Side-chain changes in an antibody designed against a hydrocarbon binding protein

The target was a hydrocarbon binding protein from Bacilli, or possibly one domain of it. The site spanned helical segments, neighbouring strands and several loops. The binder was an antibody Fv, with its heavy chain (HC) and light chain (LC) each numbered sequentially; residues without a chain label belong to the target. Every structure and statement about binding here came from computation, and none from experiment.

Target sequence: MAFLMQDNFYELANADKQPKSTLAVALIRDALLPEILGADNNILYWAGKRLARNFPIAKDEEIPVFFEQADWGELKRIKSKKDQQYFQLTGDVVKMRQKLNPKSEFLLEAGFLAETIQNQLGFITEVVIDKKTHDSVTFLAQIDPKDAIDLDSVDERKPLTIEPLSLDVADEPEAEENDKA

Starting design: VH: QVQLVQSGAEVKKPGASVKVSCKASGYDLMFSELHWVRQAPGQGLEWMGTIRFQSVYKNYAQKFQGRVSMTRDTSTSTVYMELSSLRYEDTAVYYCARTPSWFARDVSSPSSDKLDYWGQGTLVTVSS VL: QSVLTQPASVSGSPGQSITISCTGTSSDPGKYTFLSWYQQHPGKAPKLMIYEDKKRPSGVSSRFSGSKSGNTASLTISGLQAEDEADYYCFSDLGSIYYVFGGGTKLTVL

Modelled complex:
Amino acid sequence: MAFLMQDNFYELANADKQPKSTLAVALIRDALLPEILGADNNILYWAGKRLARNFPIAKDEEIPVFFEQADWGELKRIKSKKDQQYFQLTGDVVKMRQKLNPKSEFLLEAGFLAETIQNQLGFITEVVIDKKTHDSVTFLAQIDPKDAIDLDSVDERKPLTIEPLSLDVADEPEAEENDKA
Amino acid sequence: QVQLVQSGAEVKKPGASVKVSCKASGYDLMFSELHWVRQAPGQGLEWMGTIRFQSVYKNYAQKFQGRVSMTRDTSTSTVYMELSSLRYEDTAVYYCARTPSWFARDVSSPSSDKLDYWGQGTLVTVSS
Amino acid sequence: QSVLTQPASVSGSPGQSITISCTGTSSDPGKYTFLSWYQQHPGKAPKLMIYEDKKRPSGVSSRFSGSKSGNTASLTISGLQAEDEADYYCFSDLGSIYYVFGGGTKLTVL
């Protein structure tokens, strides 16, 4: 089944910054989807990869902004060891989903992250859950530098135009200058 | 030792195309972004676009959309910038420059603005 | 057209401090938007002096410092020397749309 989306889907959906209903999102993500998918949640990982192909993010610093705008949580790269990259997801939505079900999955986010990094770097990338706590999820992105994607088989895509939503936190005034040289 | 070595000077007629090469040595460019920047005589620096060596993404300045194409050859560690439909005002020195490896970026700071190594420049002259 | 505005020229005497400004029409101070400074001597490629608003790469003198407040960034050169005479450019990643150089500032050392 092919999905047809308008070119400005992201801008339209993101233009009205209405408060989100926690129950509305939880009914879809944490009640309905598990019921439809049954015991095998692996399809959510692949769905996340497909979602990333429809919402292409060209710059690594824009990934956390997308996660925030999609209300998936606050994403931060916490460790970088060449082909092993660690990302931590936190925030109220993460806490709530784990409160609803301590066994809650984060495979959609993992698949999205894997495909996004793979397209940004050009090498096969998979993401696994490294650690879960009651208020965080840590992803391990494993990049295979020996397994390059075939760029001739991939159409050039226009990446999303992502506008930051939380820039007005630049308080103040003067942060003390760091002149370590 | 990192080096970016560019192809030699070119003279072209209006309406032609030019293809400038930038070859990397002494560094793994597979995970770095390469930027193309030009400078017309007596003028400032002008950003043209960027390509990551293996990435599916390329980002071109709006001014050059439709005229610029950036490609790569993994076997020779070389990136190319091609500018078509040349005009007299395209006469300039064309530079390639790189950012640090994606893996070497600070975990708190991606350093996307850090053009730390530059090629020697390639003079392209457009004249009839 | 450049969206980063720099003065066309500045001058100073040896030993003085000077500041070169770089002002944007729109500031995007998010964690992924940064500004860098480049020095260019005649006939040579630009050299990175400051990145991420205020960080110095290895090998750049501590006489060079950067700061950013609101939509204005500044490059300060203390203890001015004859070798500092060059053109200076700011460069910014202005989010997902594009990168841009400022118009350039010619520093003259008198």

The first mutant carried methionine in place of HC Arg52 and serine in place of HC Tyr57, both in CDR-H2. The arginine had hydrogen-bonded to the Gln120 backbone, while the tyrosine lay against Pro56, Ile57, Ala58, Asn119, Gln120 and Pro159 and bonded to the Ile57 backbone. The changes were predicted to weaken affinity greatly. No reliable pose emerged, plausibly because methionine cannot donate that bond and serine cannot cover so broad a surface.

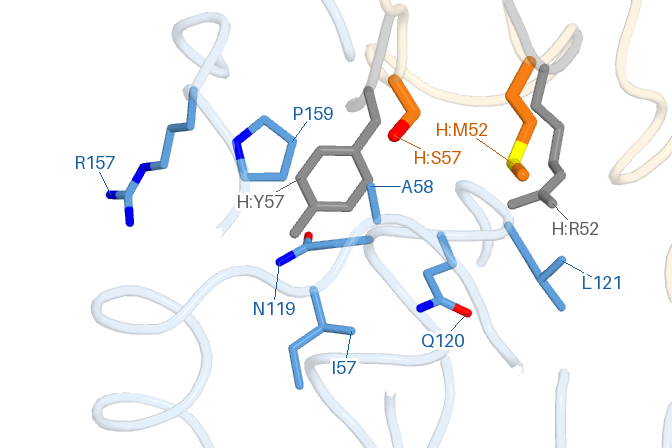
Serine at HC 57 and methionine at HC 52 are overlaid on the earlier pose near Ile57, Gln120 and Pro159, with old side chains gray, new ones orange and target residues blue. Here and below, any dashes link polar atoms that lie close in one sampled model; only those that persist from model to model count as bonds in the text.

Next came threonine in place of HC Val56 and glutamate in place of HC Trp102. The valine had paired backbones with Asn119 and touched Val154; the tryptophan, in CDR-H3, met Asp60, Arg77, Gln85, Ile117, Leu121 and Ile143. This binder fell far below the starting design in the prediction. Its placement was uncertain, but a carboxylate would probably suit neither those hydrophobic residues nor Asp60.

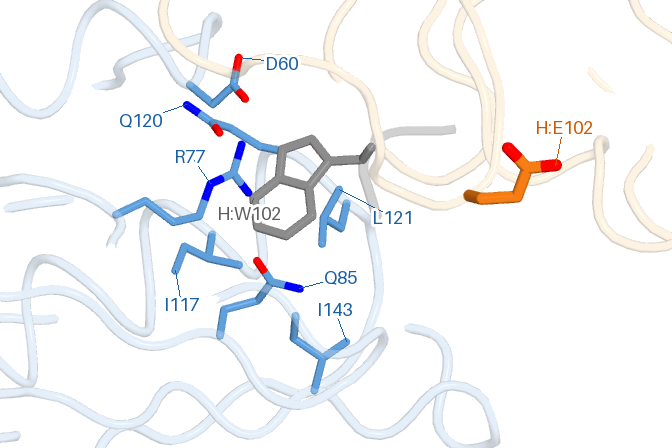
Glutamate at HC 102 is overlaid on the earlier pose near Asp60, Ile117 and Leu121.

Aspartate in place of HC Ser55, which bonded to the Asn119 and Gln120 backbones, was combined with alanine in place of the broadly packed HC Tyr57. Predicted affinity dropped sharply. The model settled on no convincing pose, and either the added charge or the missing ring could have been responsible.

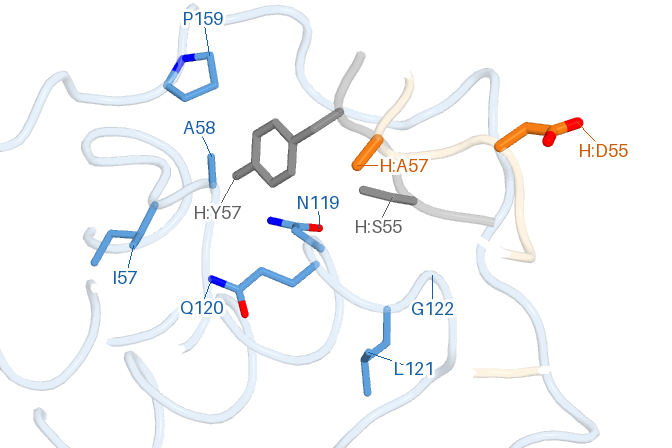
Alanine at HC 57 and aspartate at HC 55 appear with Ile57, Asn119 and Gln120.

The same two contacts were altered again, with glycine in place of HC Ser55 and serine in place of HC Tyr57. These changes were also expected to weaken affinity severely. The pose was again unresolved. Loss of the ring was the common thread, although it was never tested alone.

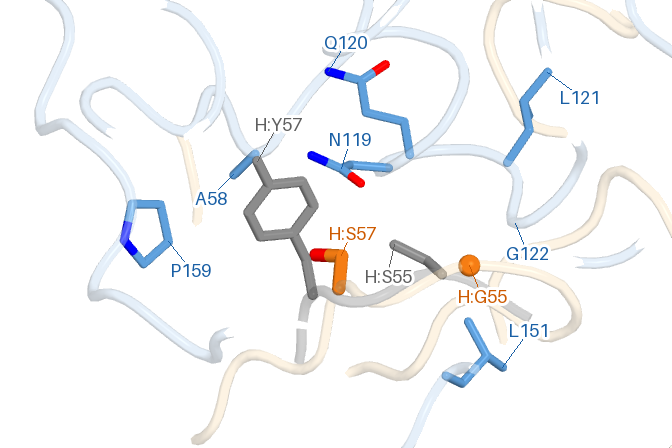
Serine at HC 57 and glycine at HC 55 appear with Ala58, Asn119 and Gln120.

Another mutant had glycine in place of HC Ser112, a hydrogen-bond partner of Glu61, and tryptophan in place of LC Ile97, which had no persistent contact. It performed like the starting design in the model and was not kept. In a shifted pose the Glu61 bond disappeared, while the tryptophan rested on Ala58 and Lys59. Gains and losses may have cancelled.

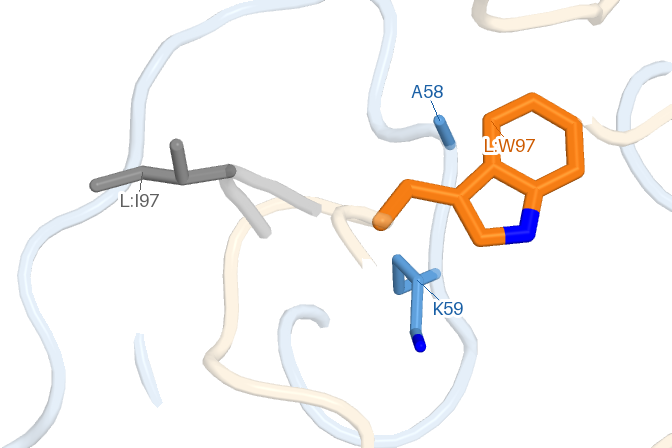
Tryptophan at LC 97 appears with Ala58 and Lys59, the old binder overlaid on the new pose.

Leucine in place of LC Tyr32, which leaned on Pro164, was paired with arginine in place of LC Lys54, which had no stable contact. Computed affinity was essentially unchanged, and the starting design was retained. The pose moved and neither new residue engaged the target, suggesting that the tyrosine's contact was dispensable.

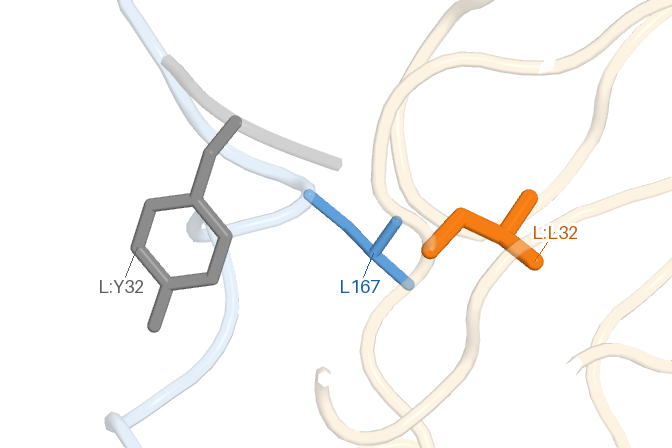
Leucine at LC 32 appears with Leu167, the old binder overlaid on the new pose.

Isoleucine in place of HC Lys58 accompanied phenylalanine in place of LC Gly95, in CDR-L3. The lysine had only grazed Glu156, and the glycine's backbone had bonded to Lys59. The pair was predicted to improve affinity, and this became the best design so far. The isoleucine made no steady contact, but the phenylalanine packed against Glu61, Glu62, Val65 and Pro164, and the adjusted pose let LC Tyr32 bond to Glu68. A ring covering previously unused surface seemed the likeliest explanation, though neither change was isolated.

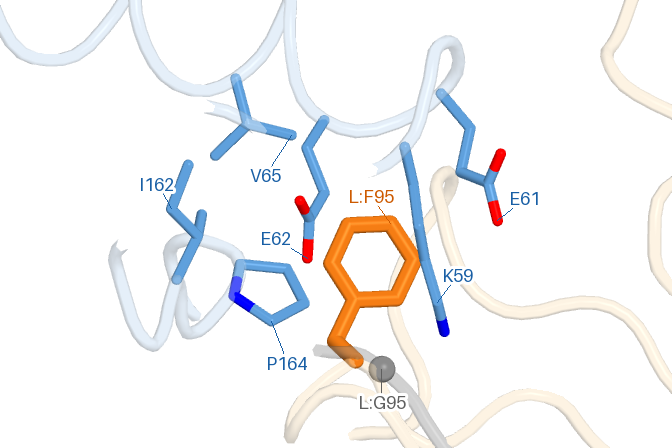
Phenylalanine at LC 95 appears with Glu61, Glu62, Val65 and Pro164.

That design next received asparagine in place of HC Arg52 and tyrosine in place of HC Val107. The arginine had bonded to the Gln120 backbone and touched Leu121; the valine lay along the stretch from Arg77 to Ser80. The mutant was modelled as far inferior to the best design so far. With no dependable pose, lost reach at one position and added bulk at the other both remained possible causes.

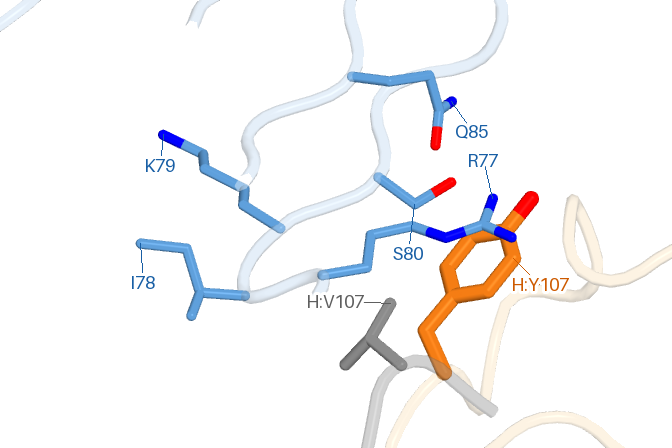
Tyrosine at HC 107 is overlaid on the earlier pose near Arg77, Ile78, Lys79 and Ser80.

Asparagine in place of HC Arg52, the Gln120 partner, was then tried with tryptophan in place of LC Tyr51, a framework residue lacking regular target contact. Predicted affinity was greatly reduced. The asparagine merely brushed Gln120 and Leu121, and the tryptophan stayed unengaged, which pointed to the loss of arginine's long, charged side chain as the probable cause.

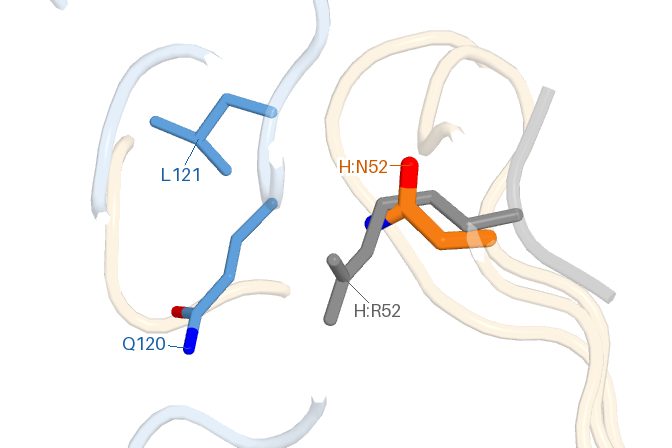
Asparagine at HC 52 appears with Gln120 and Leu121.

Serine in place of LC Thr33, which had no lasting contact, came with tyrosine in place of LC Ile97, now lightly touching Glu62. The changes weakened computed affinity. The tyrosine packed on Lys59, and a shift in pose traded some heavy-chain contacts for others, including loss of the HC Phe103 backbone bond to Ser80. These exchanges did not clearly explain the decline.

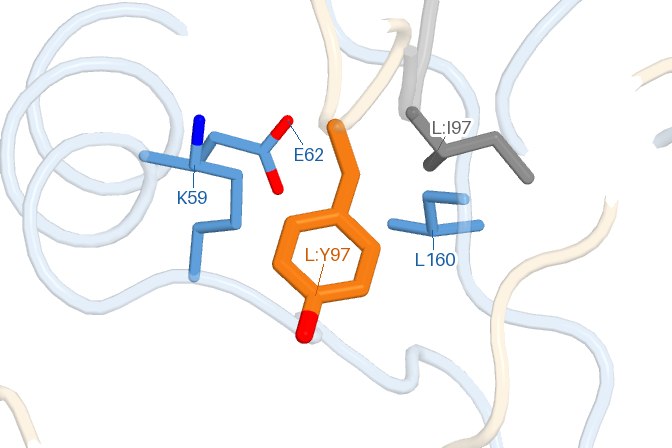
Tyrosine at LC 97 appears with Lys59, Glu62 and Leu160.

The next mutant had threonine in place of HC Phe103 and methionine in place of LC Phe95. The former ring had met Lys82, Gln85, Leu121 and Ile143, and the latter Glu61, Glu62, Val65 and Pro164. This binder was predicted to underperform the best design so far. Threonine kept the backbone bond to Ser80 but packed only on Lys82, and methionine reached only Glu62. Both had lost their hydrophobic partners, which probably accounted for the result.

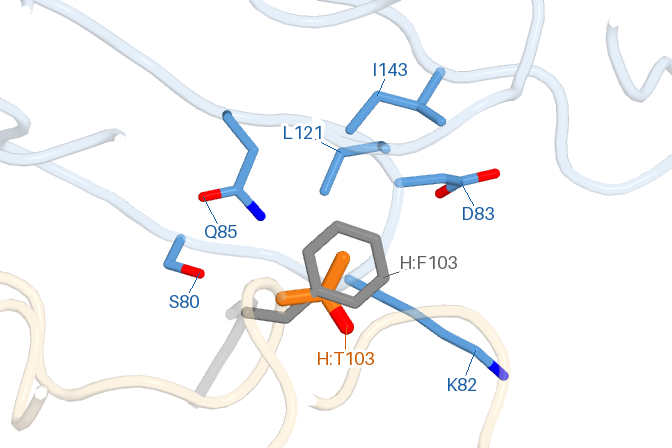
Threonine at HC 103 appears with Ser80, Lys82, Leu121 and Ile143.

Phenylalanine in place of HC Tyr57, still spread between Pro56 and Pro159, was combined with glutamate in place of HC Phe103, the neighbour of Leu121 and Ile143. Expected affinity fell steeply. No credible pose was found. Placing a charge against hydrophobic residues was the more obvious liability, but a role for the tyrosine hydroxyl could not be excluded.

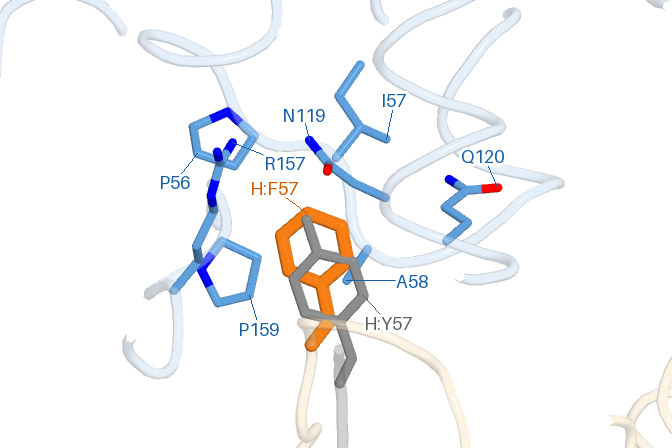
Phenylalanine at HC 57 appears with Pro56, Ile57, Gln120 and Pro159.

Phenylalanine in place of HC Val107, beside Arg77 to Ser80, was tested with tyrosine in place of HC Ser112, which bonded to Glu61. The pair was predicted to weaken affinity. The phenylalanine no longer touched Ser80, while the tyrosine bonded to Asp60 and packed on Asp60 and Glu61. As the pose shifted, HC Trp102 lost Asp60 and Arg77, suggesting that the added bulk had displaced CDR-H3.

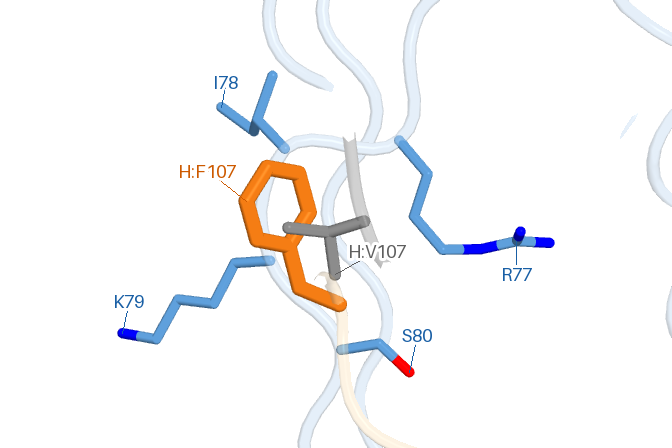
Phenylalanine at HC 107 appears with Arg77, Ile78 and Lys79.

Arginine in place of HC Glu33, a CDR-H1 residue without steady contact, was paired with glycine in place of HC Ser55, then bonded to the Gln120 backbone. The mutant outperformed its parent in the prediction and became the best design so far. The new arginine formed salt bridges with Asp60 and Glu61, whereas the glycine only skimmed the target around Gln120. In the altered pose HC Arg52 also bridged to Asp60, and HC Trp102 reached Phe87. Charge reversal opposite an acidic patch was the likely benefit, although the glycine may have helped the loop resettle. Its presence here also suggested that the earlier glycine mutant had suffered mainly from losing HC Tyr57.

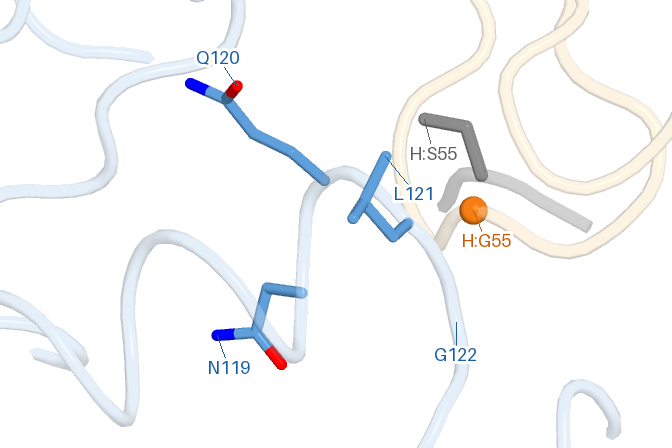
Glycine at HC 55 appears with Asn119, Gln120, Leu121 and Gly122.

This design received tyrosine in place of HC Ser32, which had no consistent contact, and leucine in place of HC Phe103, now packed against Asp60, Gln85, Phe87, Ile117 and Leu121. Predicted affinity stayed about the same, and the changes were not kept. The pose shifted and the tyrosine remained unengaged, but leucine preserved most of the packing. Unlike threonine or glutamate, it apparently supplied enough hydrophobic bulk.

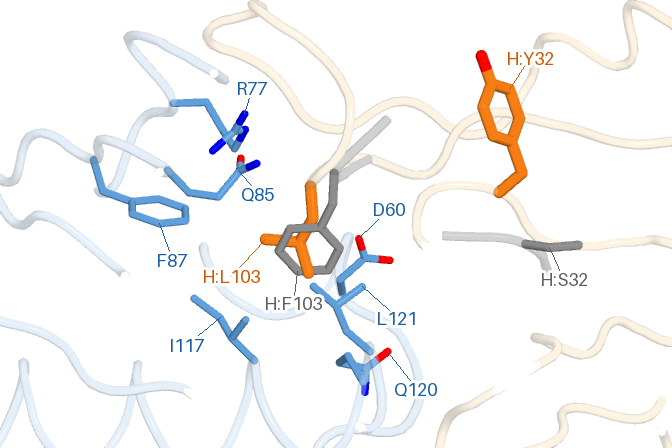
Leucine at HC 103 and tyrosine at HC 32 appear with Asp60, Phe87, Ile117 and Leu121.

The best design overall therefore carried arginine at HC 33, glycine at HC 55, isoleucine at HC 58 and phenylalanine at LC 95. It was predicted to bind far better than the starting design, with moderate confidence in the modelled interface.

Final design: VH: QVQLVQSGAEVKKPGASVKVSCKASGYDLMFSRLHWVRQAPGQGLEWMGTIRFQGVYINYAQKFQGRVSMTRDTSTSTVYMELSSLRYEDTAVYYCARTPSWFARDVSSPSSDKLDYWGQGTLVTVSS VL: QSVLTQPASVSGSPGQSITISCTGTSSDPGKYTFLSWYQQHPGKAPKLMIYEDKKRPSGVSSRFSGSKSGNTASLTISGLQAEDEADYYCFSDLFSIYYVFGGGTKLTVL

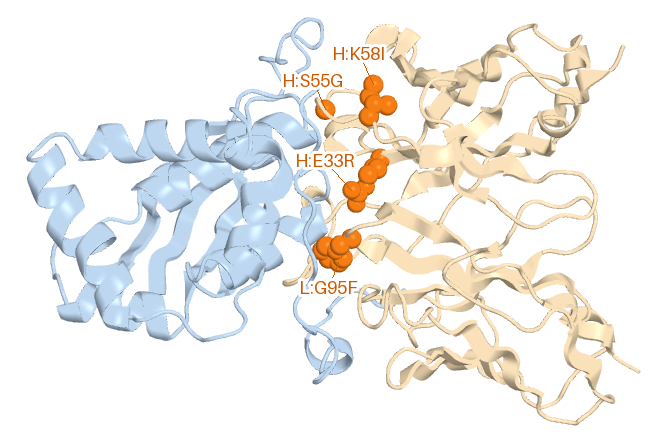
The final complex is shown with the target pale blue, the binder pale orange and the changed side chains as orange spheres.

Although changes were always paired, the predictions favored a consistent arrangement: arginines at HC 33 and HC 52 facing the acidic patch at Asp60 and Glu61, tyrosine at HC 57 across the surface from Pro56 to Pro159, and an aromatic ring at LC 95 against Val65 and Pro164. They also favored tryptophan at HC 102 and phenylalanine or leucine at HC 103, covering Phe87, Ile117 and Leu121 between them. They disfavored replacing HC Arg52 with neutral residues, shrinking HC Tyr57, putting acidic or small polar side chains at the hydrophobic CDR-H3 positions, and adding aromatic bulk at HC 107.